# Reading a minibinder's interface with a VOC domain protein

The starting design is a 63-residue minibinder that lays two helices against a VOC domain-containing protein from Actinomycetes. Every structure and binding outcome here comes from prediction rather than experiment.

Target sequence: MAEQVAPAGGVGVRVVDMKLELVPIPVADVDRAKAFYADRLGFSVDVDVQPADGVRVVQVTPPGSSCSIGFGTGLAAYEGAPGSIRALHLVVADIDRARADLVDRGVDVEPVVDVGGGVRYAAFADPDGNTLTLQEMAWRTGQAF

Starting design: MSDKNLTPKERRLLRFKRKMSRLMGVMYEVAEELGIDKSDDRMAEEARRGRENILREYEEELR

The two are predicted to dock like this:
Amino acid sequence: MAEQVAPAGGVGVRVVDMKLELVPIPVADVDRAKAFYADRLGFSVDVDVQPADGVRVVQVTPPGSSCSIGFGTGLAAYEGAPGSIRALHLVVADIDRARADLVDRGVDVEPVVDVGGGVRYAAFADPDGNTLTLQEMAWRTGQAF
Amino acid sequence: MSDKNLTPKERRLLRFKRKMSRLMGVMYEVAEELGIDKSDDRMAEEARRGRENILREYEEELR
């Protein structure tokens, strides 16, 4: 239960909880993107349907996350310039291990950089140029992830 | 709820529910955006096939 903040005068305002569920990204080749996210990154393919001519929707979900990435054809959500999404952050418990695993799977992951404040990054891109960032935070590593 | 706090059985059930809700949401969004009736043969077949695949996957994970 969220704590109520009471201003001077005794009246509180409550803000409802929300959770980000799905992020669409633009890609040029749906099969190529699916292979990258599912086979190279190991994301779960939750949806892959073609309910009408020229329409395809694929949704993939990172292990341990409930938020999915979506891509496809024939819908307005997917009409952005392919590769135009920047810096989708994926939090990991151990960035050195995560980077090594992706490199072993053929993903070109940049060297880990320390960006300060207990935070480390390692960037990479999907085949269309959409960029992602592995992120480790000193207070969310190992079992605390 | 974090996945590391769930039993394997609970994780499988949540994944099943997520897949079902996502399939239904996609079919709804396509129908709304393109003006396709839910009784359209291809829409119905894709939904049916998707639900059957998700159920089959879940049942296999229980074994």
């Amino acid at each position: 239960m969220a704590e109520q903040v009471a201003p001077a005068g005794g009246v509180g305002v409550r803000v409802v909880d929300m959770k980000l569920e799905l992020v669409p990204i633009p890609v040029a080749d749906v099969d190529r993107a699916k292979a990258f996210y599912a086979d190279r990154l190991g994301f779960s393919v939750d949806v892959d349907v073609q309910p009408a001519d020229g329409v395809r929707v694929v949704q993939v979900t990172p292990p341990g996350s409930s938020c999915s990435i979506g891509f496809g054809t024939g819908l307005a959500a997917y009409e952005g310039a392919p590769g135009s999404i920047r810096a989708l952050h994926l939090v990991v418990a151990d960035i050195d291990r995560a980077r090594a695993d992706l490199v072993d799977r053929g993903v070109d992951v940049e060297p880990v950089v320390d960006v300060g404040g207990g935070v480390r990054y390692a960037a990479f891109a999907d085949p269309d140029g959409n960029t992602l960032t592995l992120q480790e935070m000193a207070w969310r590593t190992g079992q605390a992830f | 709820m974090s996945d590391k706090n769930l039993t394997p059985k609970e994780r499988r059930l949540l994944r099943f529910k997520r897949k079902m809700s996502r399939l239904m949401g996609v079919m709804y969004e396509v129908a709304e955006e393109l003006g396709i009736d839910k009784s359209d043969d291809r829409m119905a077949e894709e939904a049916r096939r998707g639900r059957e695949n998700i159920l089959r996957e879940y049942e296999e994970e229980l074994r």

On the binder's first helix, Arg18 and Arg22 form salt bridges with target Asp46 and Glu21, respectively. Further along, Val26, Met27, Val30 and Leu34 cover a nonpolar patch made of target Val47, Pro51, Val55, Val57 and Leu75, while Glu33 hydrogen-bonds to the backbone of target Ala76. On the second helix, Arg42, Met43 and Glu46 gather around the target loop from Gln50 to Asp53.

Each candidate modifies the current lead, the best design so far. Substitutions are always in the binder, and target residues are identified as such.

## 1. Position 42

Q: Is the arginine 42 to lysine variant predicted to be a stronger or weaker binder than the current lead?

A: Neither; it is predicted to be about on par. Lysine still rests on target Pro51 and Ala52 but gives up arginine's salt bridge to Asp53 and hydrogen bond to the Gln50 backbone. Those polar links seem dispensable, perhaps because water competes for them. The starting design remains the lead.

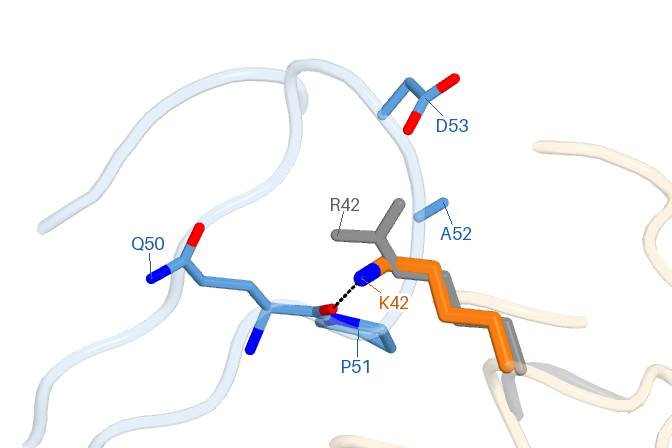
Arginine 42 to lysine beside target Gln50, Pro51, Ala52 and Asp53, with the old side chain gray, the new one orange and target residues blue. Only one of the repeated predictions is pictured each time, with dashes for its possible hydrogen bonds; the text follows the consensus of the predictions, so the two can differ.

## 2. Position 30

Q: Does valine 30 to methionine give better predicted affinity than the current lead has?

A: No, predicted affinity is far poorer. Valine sits among target Pro51, Val55 and Leu75. Methionine keeps Pro51 but trades the other two for Val49 and Val57, and binder Met27 slips off Pro51. This spot probably suits a compact side chain better than a long one.

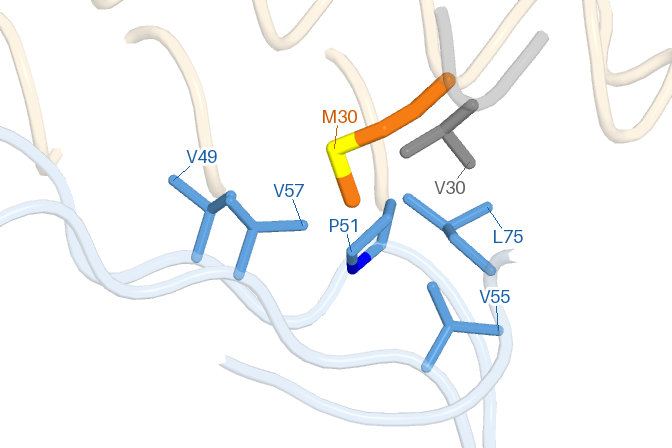
Valine 30 to methionine among target Val49, Pro51, Val55, Val57 and Leu75.

## 3. Position 4

Q: What does lysine 4 to isoleucine do to predicted affinity?

A: It leaves predicted affinity about unchanged. From a binder loop, lysine only grazes the target's last three residues, while isoleucine lies against two of them, Gln143 and Ala144. Such peripheral contact apparently adds little, and the substitution is not kept.

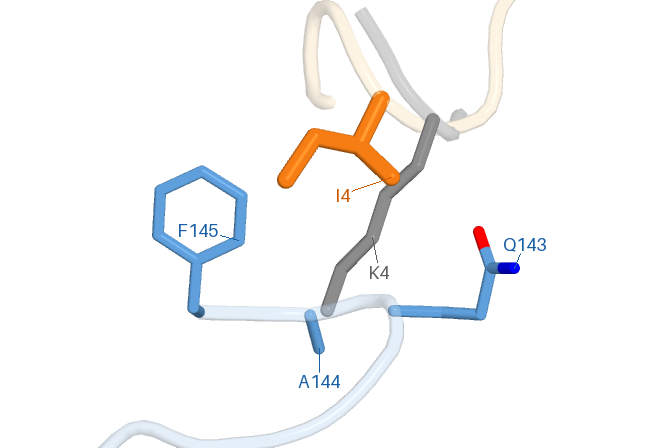
Lysine 4 to isoleucine near target Gln143, Ala144 and Phe145.

## 4. Positions 26 and 46

Q: How does modelled binding shift, if at all, with valine 26 to alanine plus glutamate 46 to phenylalanine?

A: Modelled binding shifts sharply downward, and no reliable pose emerges. In the lead, Val26 covers target Val47 and Val57, and Glu46 hydrogen-bonds to the target's Gln50 backbone. Alanine offers less surface and phenylalanine has no polar group, so either could be responsible.

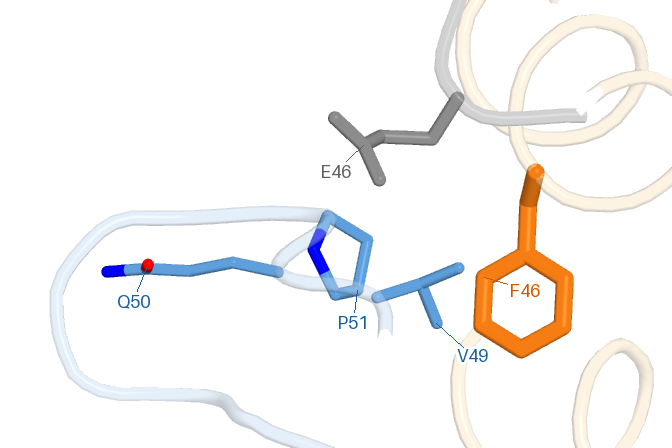
Glutamate 46 to phenylalanine beside target Val49, Gln50 and Pro51.

## 5. Positions 33 and 46

Q: True or false: glutamate 33 to lysine plus glutamate 46 to arginine is expected to favor binding over the current lead.

A: False; the pair is expected to disfavor binding heavily, and the binder cannot be placed with confidence. In the lead, these glutamates hydrogen-bond to target backbone at Ala76 and Gln50. Reversing both charges may disturb both anchors, but their effects cannot be separated here.

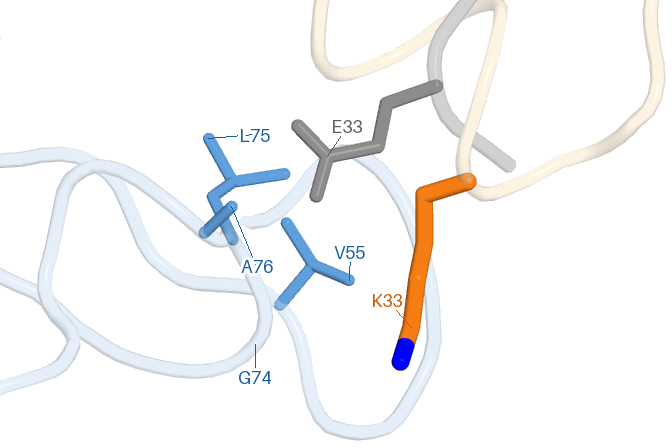
Glutamate 33 to lysine near target Val55, Gly74, Leu75 and Ala76.

## 6. Positions 19 and 33

Q: With lysine 19 to glutamate and glutamate 33 to isoleucine, is the predicted binding stronger or weaker?

A: Much weaker in prediction, with no dependable pose. Binder Lys19 lies against target Asp46, where a glutamate would bring two negative charges together. Isoleucine's side chain cannot hydrogen-bond to target Ala76. Either change, or both, could explain the drop.

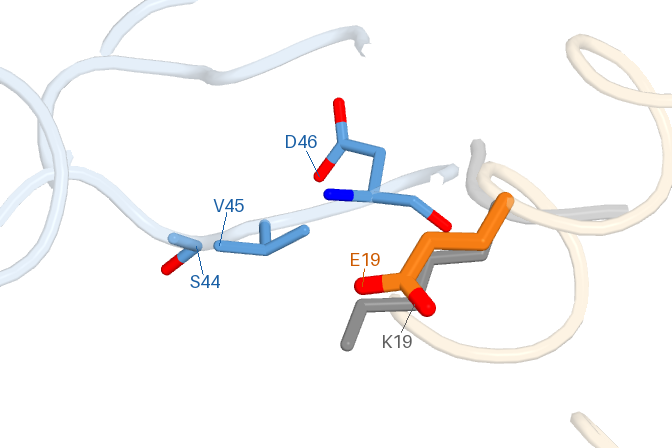
Lysine 19 to glutamate beside target Ser44, Val45 and Asp46.

## 7. Position 22

Q: Does arginine 22 to lysine give better computed affinity than the current lead has?

A: Yes, computed affinity is better. Lysine keeps the salt bridge to target Glu21 and the hydrogen bonds to target Ser68 and the backbones of Glu21 and Ser66. Its packing moves from Glu21 to target Asp46 and Ser68. The smaller charged tip may fit this polar pocket more comfortably. This candidate becomes the lead.

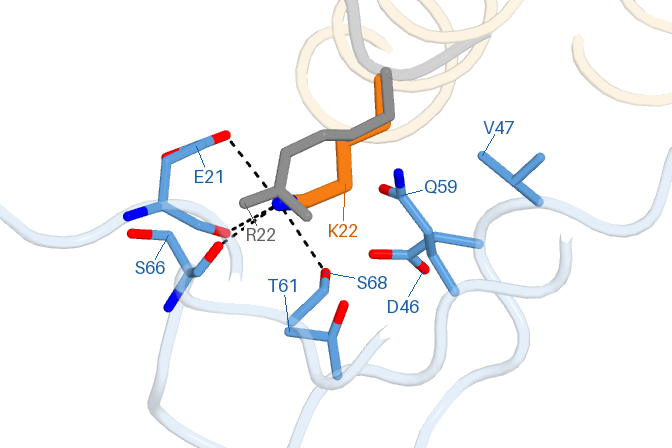
Arginine 22 to lysine among target Glu21, Asp46, Val47, Gln59, Thr61, Ser66 and Ser68.

## 8. Positions 33 and 34

Q: What do glutamate 33 to valine and leucine 34 to tryptophan do to predicted affinity?

A: Together they lower predicted affinity. Tryptophan extends leucine's contact with target Leu75 to Ala76 and Ala77, but valine holds none of glutamate's contacts, including the bond to target Ala76. Binder Met27 also leaves target Pro51, and binder Val30 leaves target Leu75. The larger ring's reach apparently does not offset these losses.

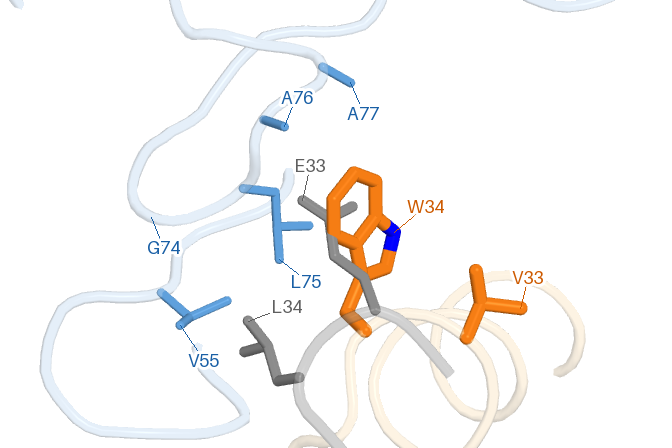
Leucine 34 to tryptophan and glutamate 33 to valine near target Val55, Gly74, Leu75, Ala76 and Ala77.

## 9. Position 22

Q: Which way, if any, does modelled binding move with lysine 22 to valine?

A: Modelled binding moves downward. Valine touches target Asp46, Val47 and Gln59 but makes none of lysine's polar bonds. Binder Arg18 takes up links to target Glu21, Ser66 and Ser68, leaving target Thr61. That the neighbor fills in suggests this pocket favors a positively charged hydrogen-bond donor.

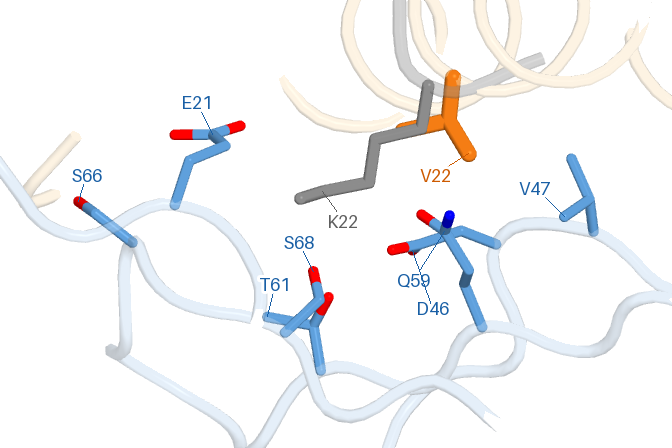
Lysine 22 to valine among target Glu21, Asp46, Val47, Gln59, Thr61, Ser66 and Ser68.

## 10. Position 43

Q: True or false: relative to the current lead, methionine 43 to leucine is predicted to favor binding.

A: False; predicted binding is essentially unaffected. Both side chains lean on target Pro51, so either nonpolar residue seems adequate, even though binder Val30 and Leu34 lose touch with target Leu75. The lead keeps methionine.

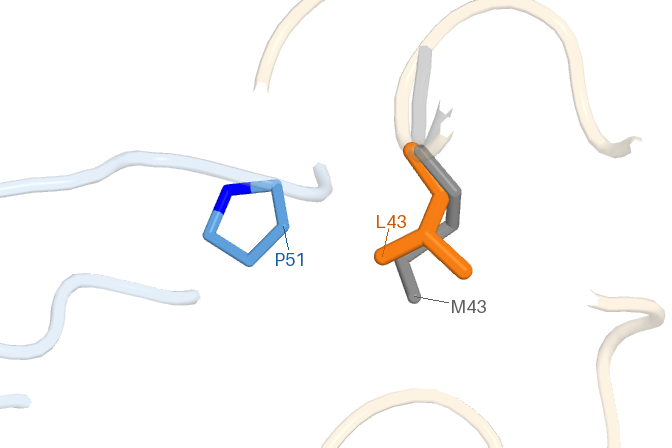
Methionine 43 to leucine beside target Pro51.

## 11. Positions 27 and 33

Q: Is a variant with methionine 27 to aspartate and glutamate 33 to phenylalanine expected to bind more strongly or more weakly?

A: It is expected to bind far more weakly, and its placement is uncertain. Aspartate would put a charge where methionine covers nonpolar target Pro51, and phenylalanine would forfeit the side-chain bond to target Ala76. Both are plausible causes.

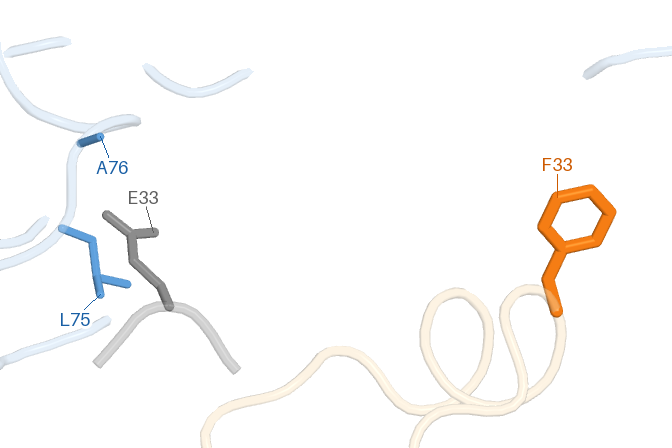
Glutamate 33 to phenylalanine near target Leu75 and Ala76, with the variant laid onto the earlier design's pose.

## 12. Positions 19 and 22

Q: Do lysine 19 to isoleucine and lysine 22 to alanine improve on the current lead's predicted affinity?

A: No, predicted affinity is much poorer, and no trustworthy pose appears. The pair removes two positive charges facing target Asp46 and Glu21, along with Lys22's hydrogen bonds. This acidic region is probably left short of partners.

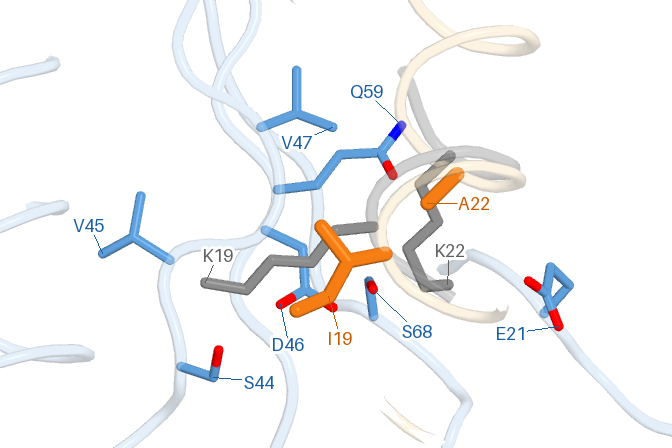
Lysine 22 to alanine and lysine 19 to isoleucine, laid onto the earlier design's pose, near target Glu21, Ser44, Val45, Asp46, Val47, Gln59 and Ser68.

## 13. Positions 34 and 55

Q: What do leucine 34 to histidine and leucine 55 to aspartate do to computed affinity?

A: They raise computed affinity. Histidine exchanges leucine's contact with target Leu75 for packing on target Val55 and a hydrogen bond to the target's Gly74 backbone. Binder position 55, on the second helix, has no lasting target contact before or after.

The pose shifts too: binder Arg18 moves its salt bridge from target Asp46 to Glu21, coming near the like-charged target Lys19, and binder Lys22 loses its own bridge to Glu21. Histidine's new bond is an appealing explanation, but aspartate could act through the binder's fold, so neither earns sole credit. Both are carried into the new lead.

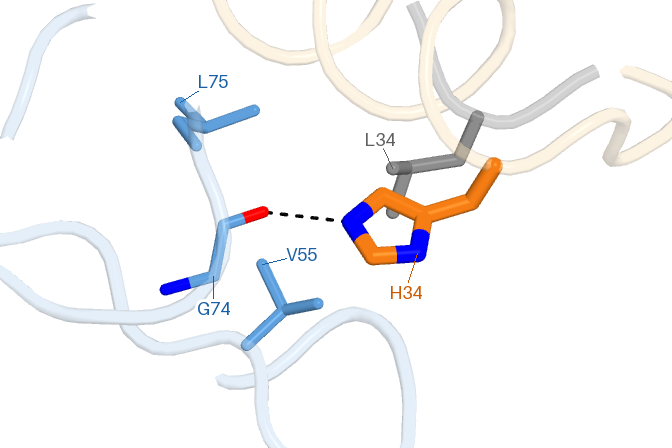
Leucine 34 to histidine beside target Val55, Gly74 and Leu75.

## 14. Position 33

Q: How does predicted binding shift, if at all, with glutamate 33 to lysine alone?

A: Predicted binding shifts steeply downward. Lysine still touches target Leu75 but loses both the packing and the backbone hydrogen bond at target Ala76. The pose moves, and binder Arg18 returns from target Glu21 to Asp46. Glutamate likely accepts a bond from the backbone NH, which none of the replacements tried here can do.

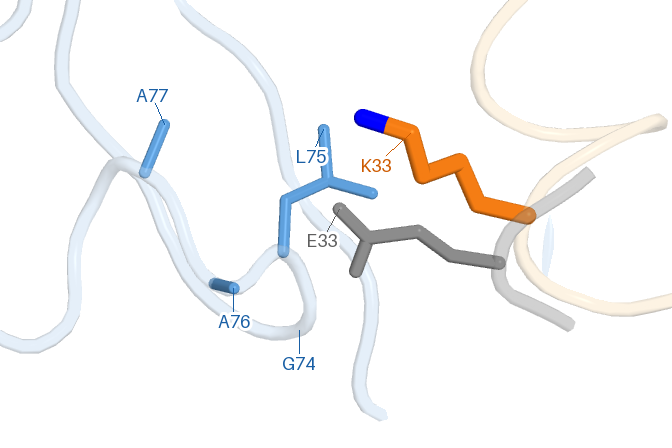
Glutamate 33 to lysine near target Gly74, Leu75, Ala76 and Ala77.

## 15. Position 46

Q: True or false: glutamate 46 to arginine on its own is expected to favor binding.

A: False; it is expected to disfavor binding strongly. Arginine still bonds to the target's Gln50 backbone and even adds a salt bridge to target Asp53. However, it loses target Val49, and binder Arg18 and Lys22 lose links to target Glu21. The local contacts do not fully explain so large a drop.

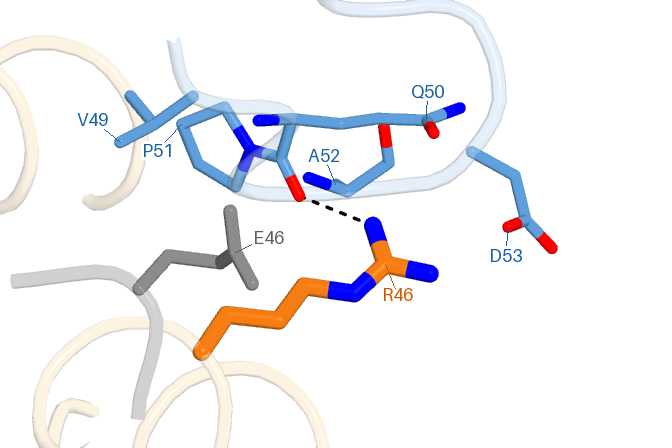
Glutamate 46 to arginine beside target Val49, Gln50, Pro51, Ala52 and Asp53.

## 16. Positions 3 and 46

Q: With aspartate 3 to glutamate and glutamate 46 to arginine, is modelled binding stronger or weaker than the current lead's?

A: Far weaker, as modelled. Glu3, in a loop, merely brushes target Gly64, where aspartate had no steady contact. Arg46 reaches target Ala52 and Asp53 but leaves Val49, and the shifted pose separates binder Arg18 from target Glu21. Since Arg46 alone fares similarly, it is the likely cause.

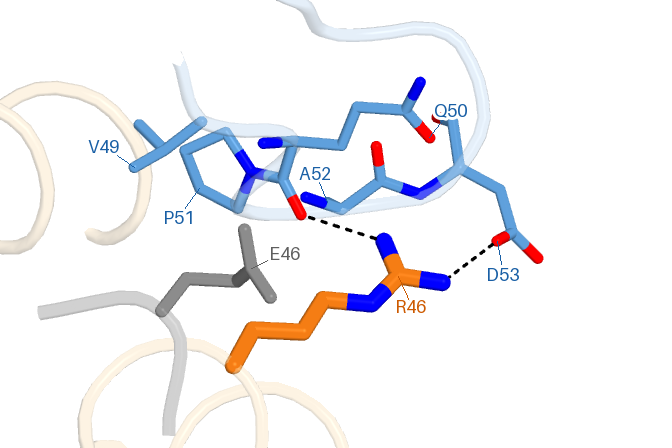
Glutamate 46 to arginine near target Val49, Gln50, Pro51, Ala52 and Asp53.

## 17. Positions 27 and 46

Q: Does methionine 27 to phenylalanine with glutamate 46 to arginine give better predicted affinity?

A: No, predicted affinity is poorer, though by less than with Arg46 alone. Phenylalanine keeps methionine's contact with target Pro51 and adds Val49, which Arg46 again abandons. As the pose shifts, binder Lys22 replaces Arg18 in the salt bridge to target Glu21. The ring may partly compensate by covering Val49, but it is untested alone.

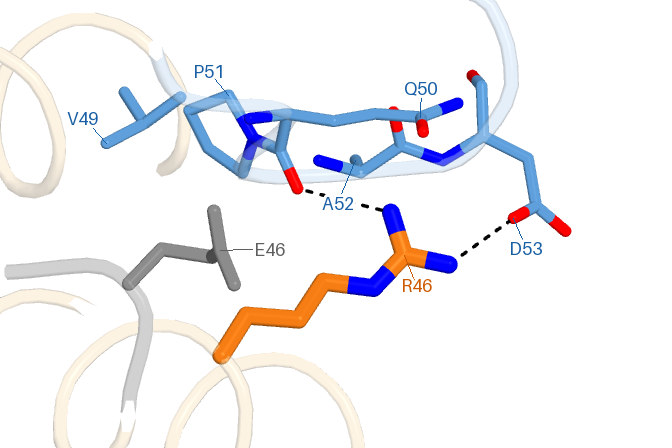
Glutamate 46 to arginine alongside target Val49, Gln50, Pro51, Ala52 and Asp53.

## 18. Positions 46 and 51

Q: What do glutamate 46 to arginine and arginine 51 to lysine do to expected affinity?

A: They lower expected affinity greatly, leaving no convincing pose. Binder Arg51 has no stable target contact in the lead, and lysine preserves its charge. Suspicion therefore falls mainly on replacing Glu46, which sits against target Val49, Gln50 and Pro51.

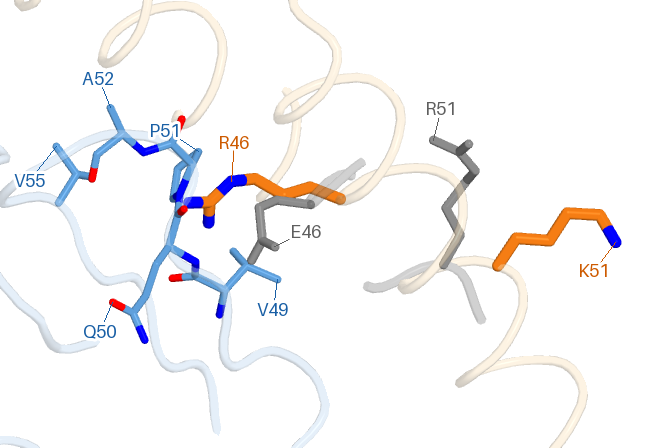
Glutamate 46 to arginine and arginine 51 to lysine, laid onto the earlier design's pose, near target Val49, Gln50, Pro51, Ala52 and Val55.

## 19. Position 19

Q: Does computed binding shift with lysine 19 to arginine, and if so, which way?

A: Computed binding shifts downward. Arginine preserves the salt bridge to target Asp46 but loses lysine's contact with target Thr61. Binder Arg18 also surrenders its bridge with target Glu21 to binder Lys22. With charge unchanged, side-chain shape probably matters here.

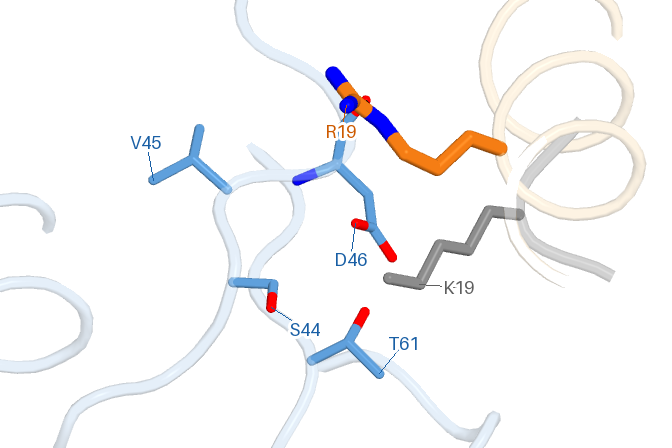
Lysine 19 to arginine beside target Ser44, Val45, Asp46 and Thr61.

## The resulting design

The overall best is candidate 13, which carries arginine 22 to lysine, leucine 34 to histidine and leucine 55 to aspartate. It is predicted to bind far better than the starting design, with a confidently modelled interface.

Final sequence: MSDKNLTPKERRLLRFKRKMSKLMGVMYEVAEEHGIDKSDDRMAEEARRGRENIDREYEEELR

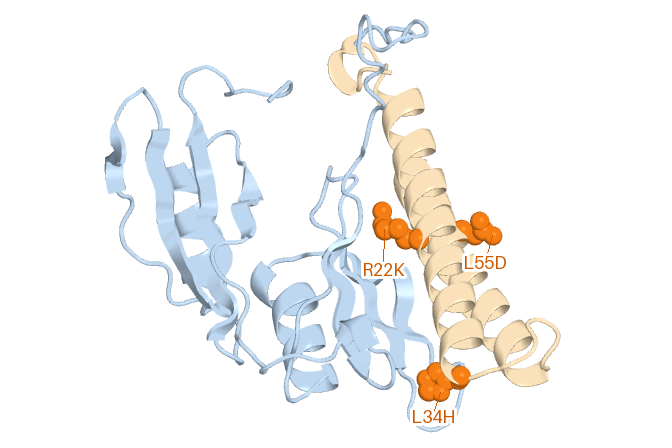
The whole final complex, with the target pale blue, the binder pale orange and side chains that differ from the start as orange spheres.

## What this target wants

Facing target Glu21, Asp46, Ser66 and Ser68, the predictions favor positive side chains. Lysine does better than arginine at binder positions 19 and 22, with Arg18 alongside.

Over the nonpolar patch, they favor compact valine at binder position 30, flanked by nonpolar residues at 26 and 27, although those two are changed only in pairs. At the target's loops, they favor backbone hydrogen bonds from binder Glu33 to Ala76 and from binder Glu46 to Gln50. Binder His34 adds another to Gly74, but its support comes only in combination with Asp55. Binder positions 4, 42 and 43 tolerate the replacements tried.

The predictions argue against reversing the charge at binder position 33 or 46, placing methionine at 30, or stripping the charge from 22. A new salt bridge or broader contact is no guarantee of better predicted binding, especially when contacts elsewhere on the interface are lost.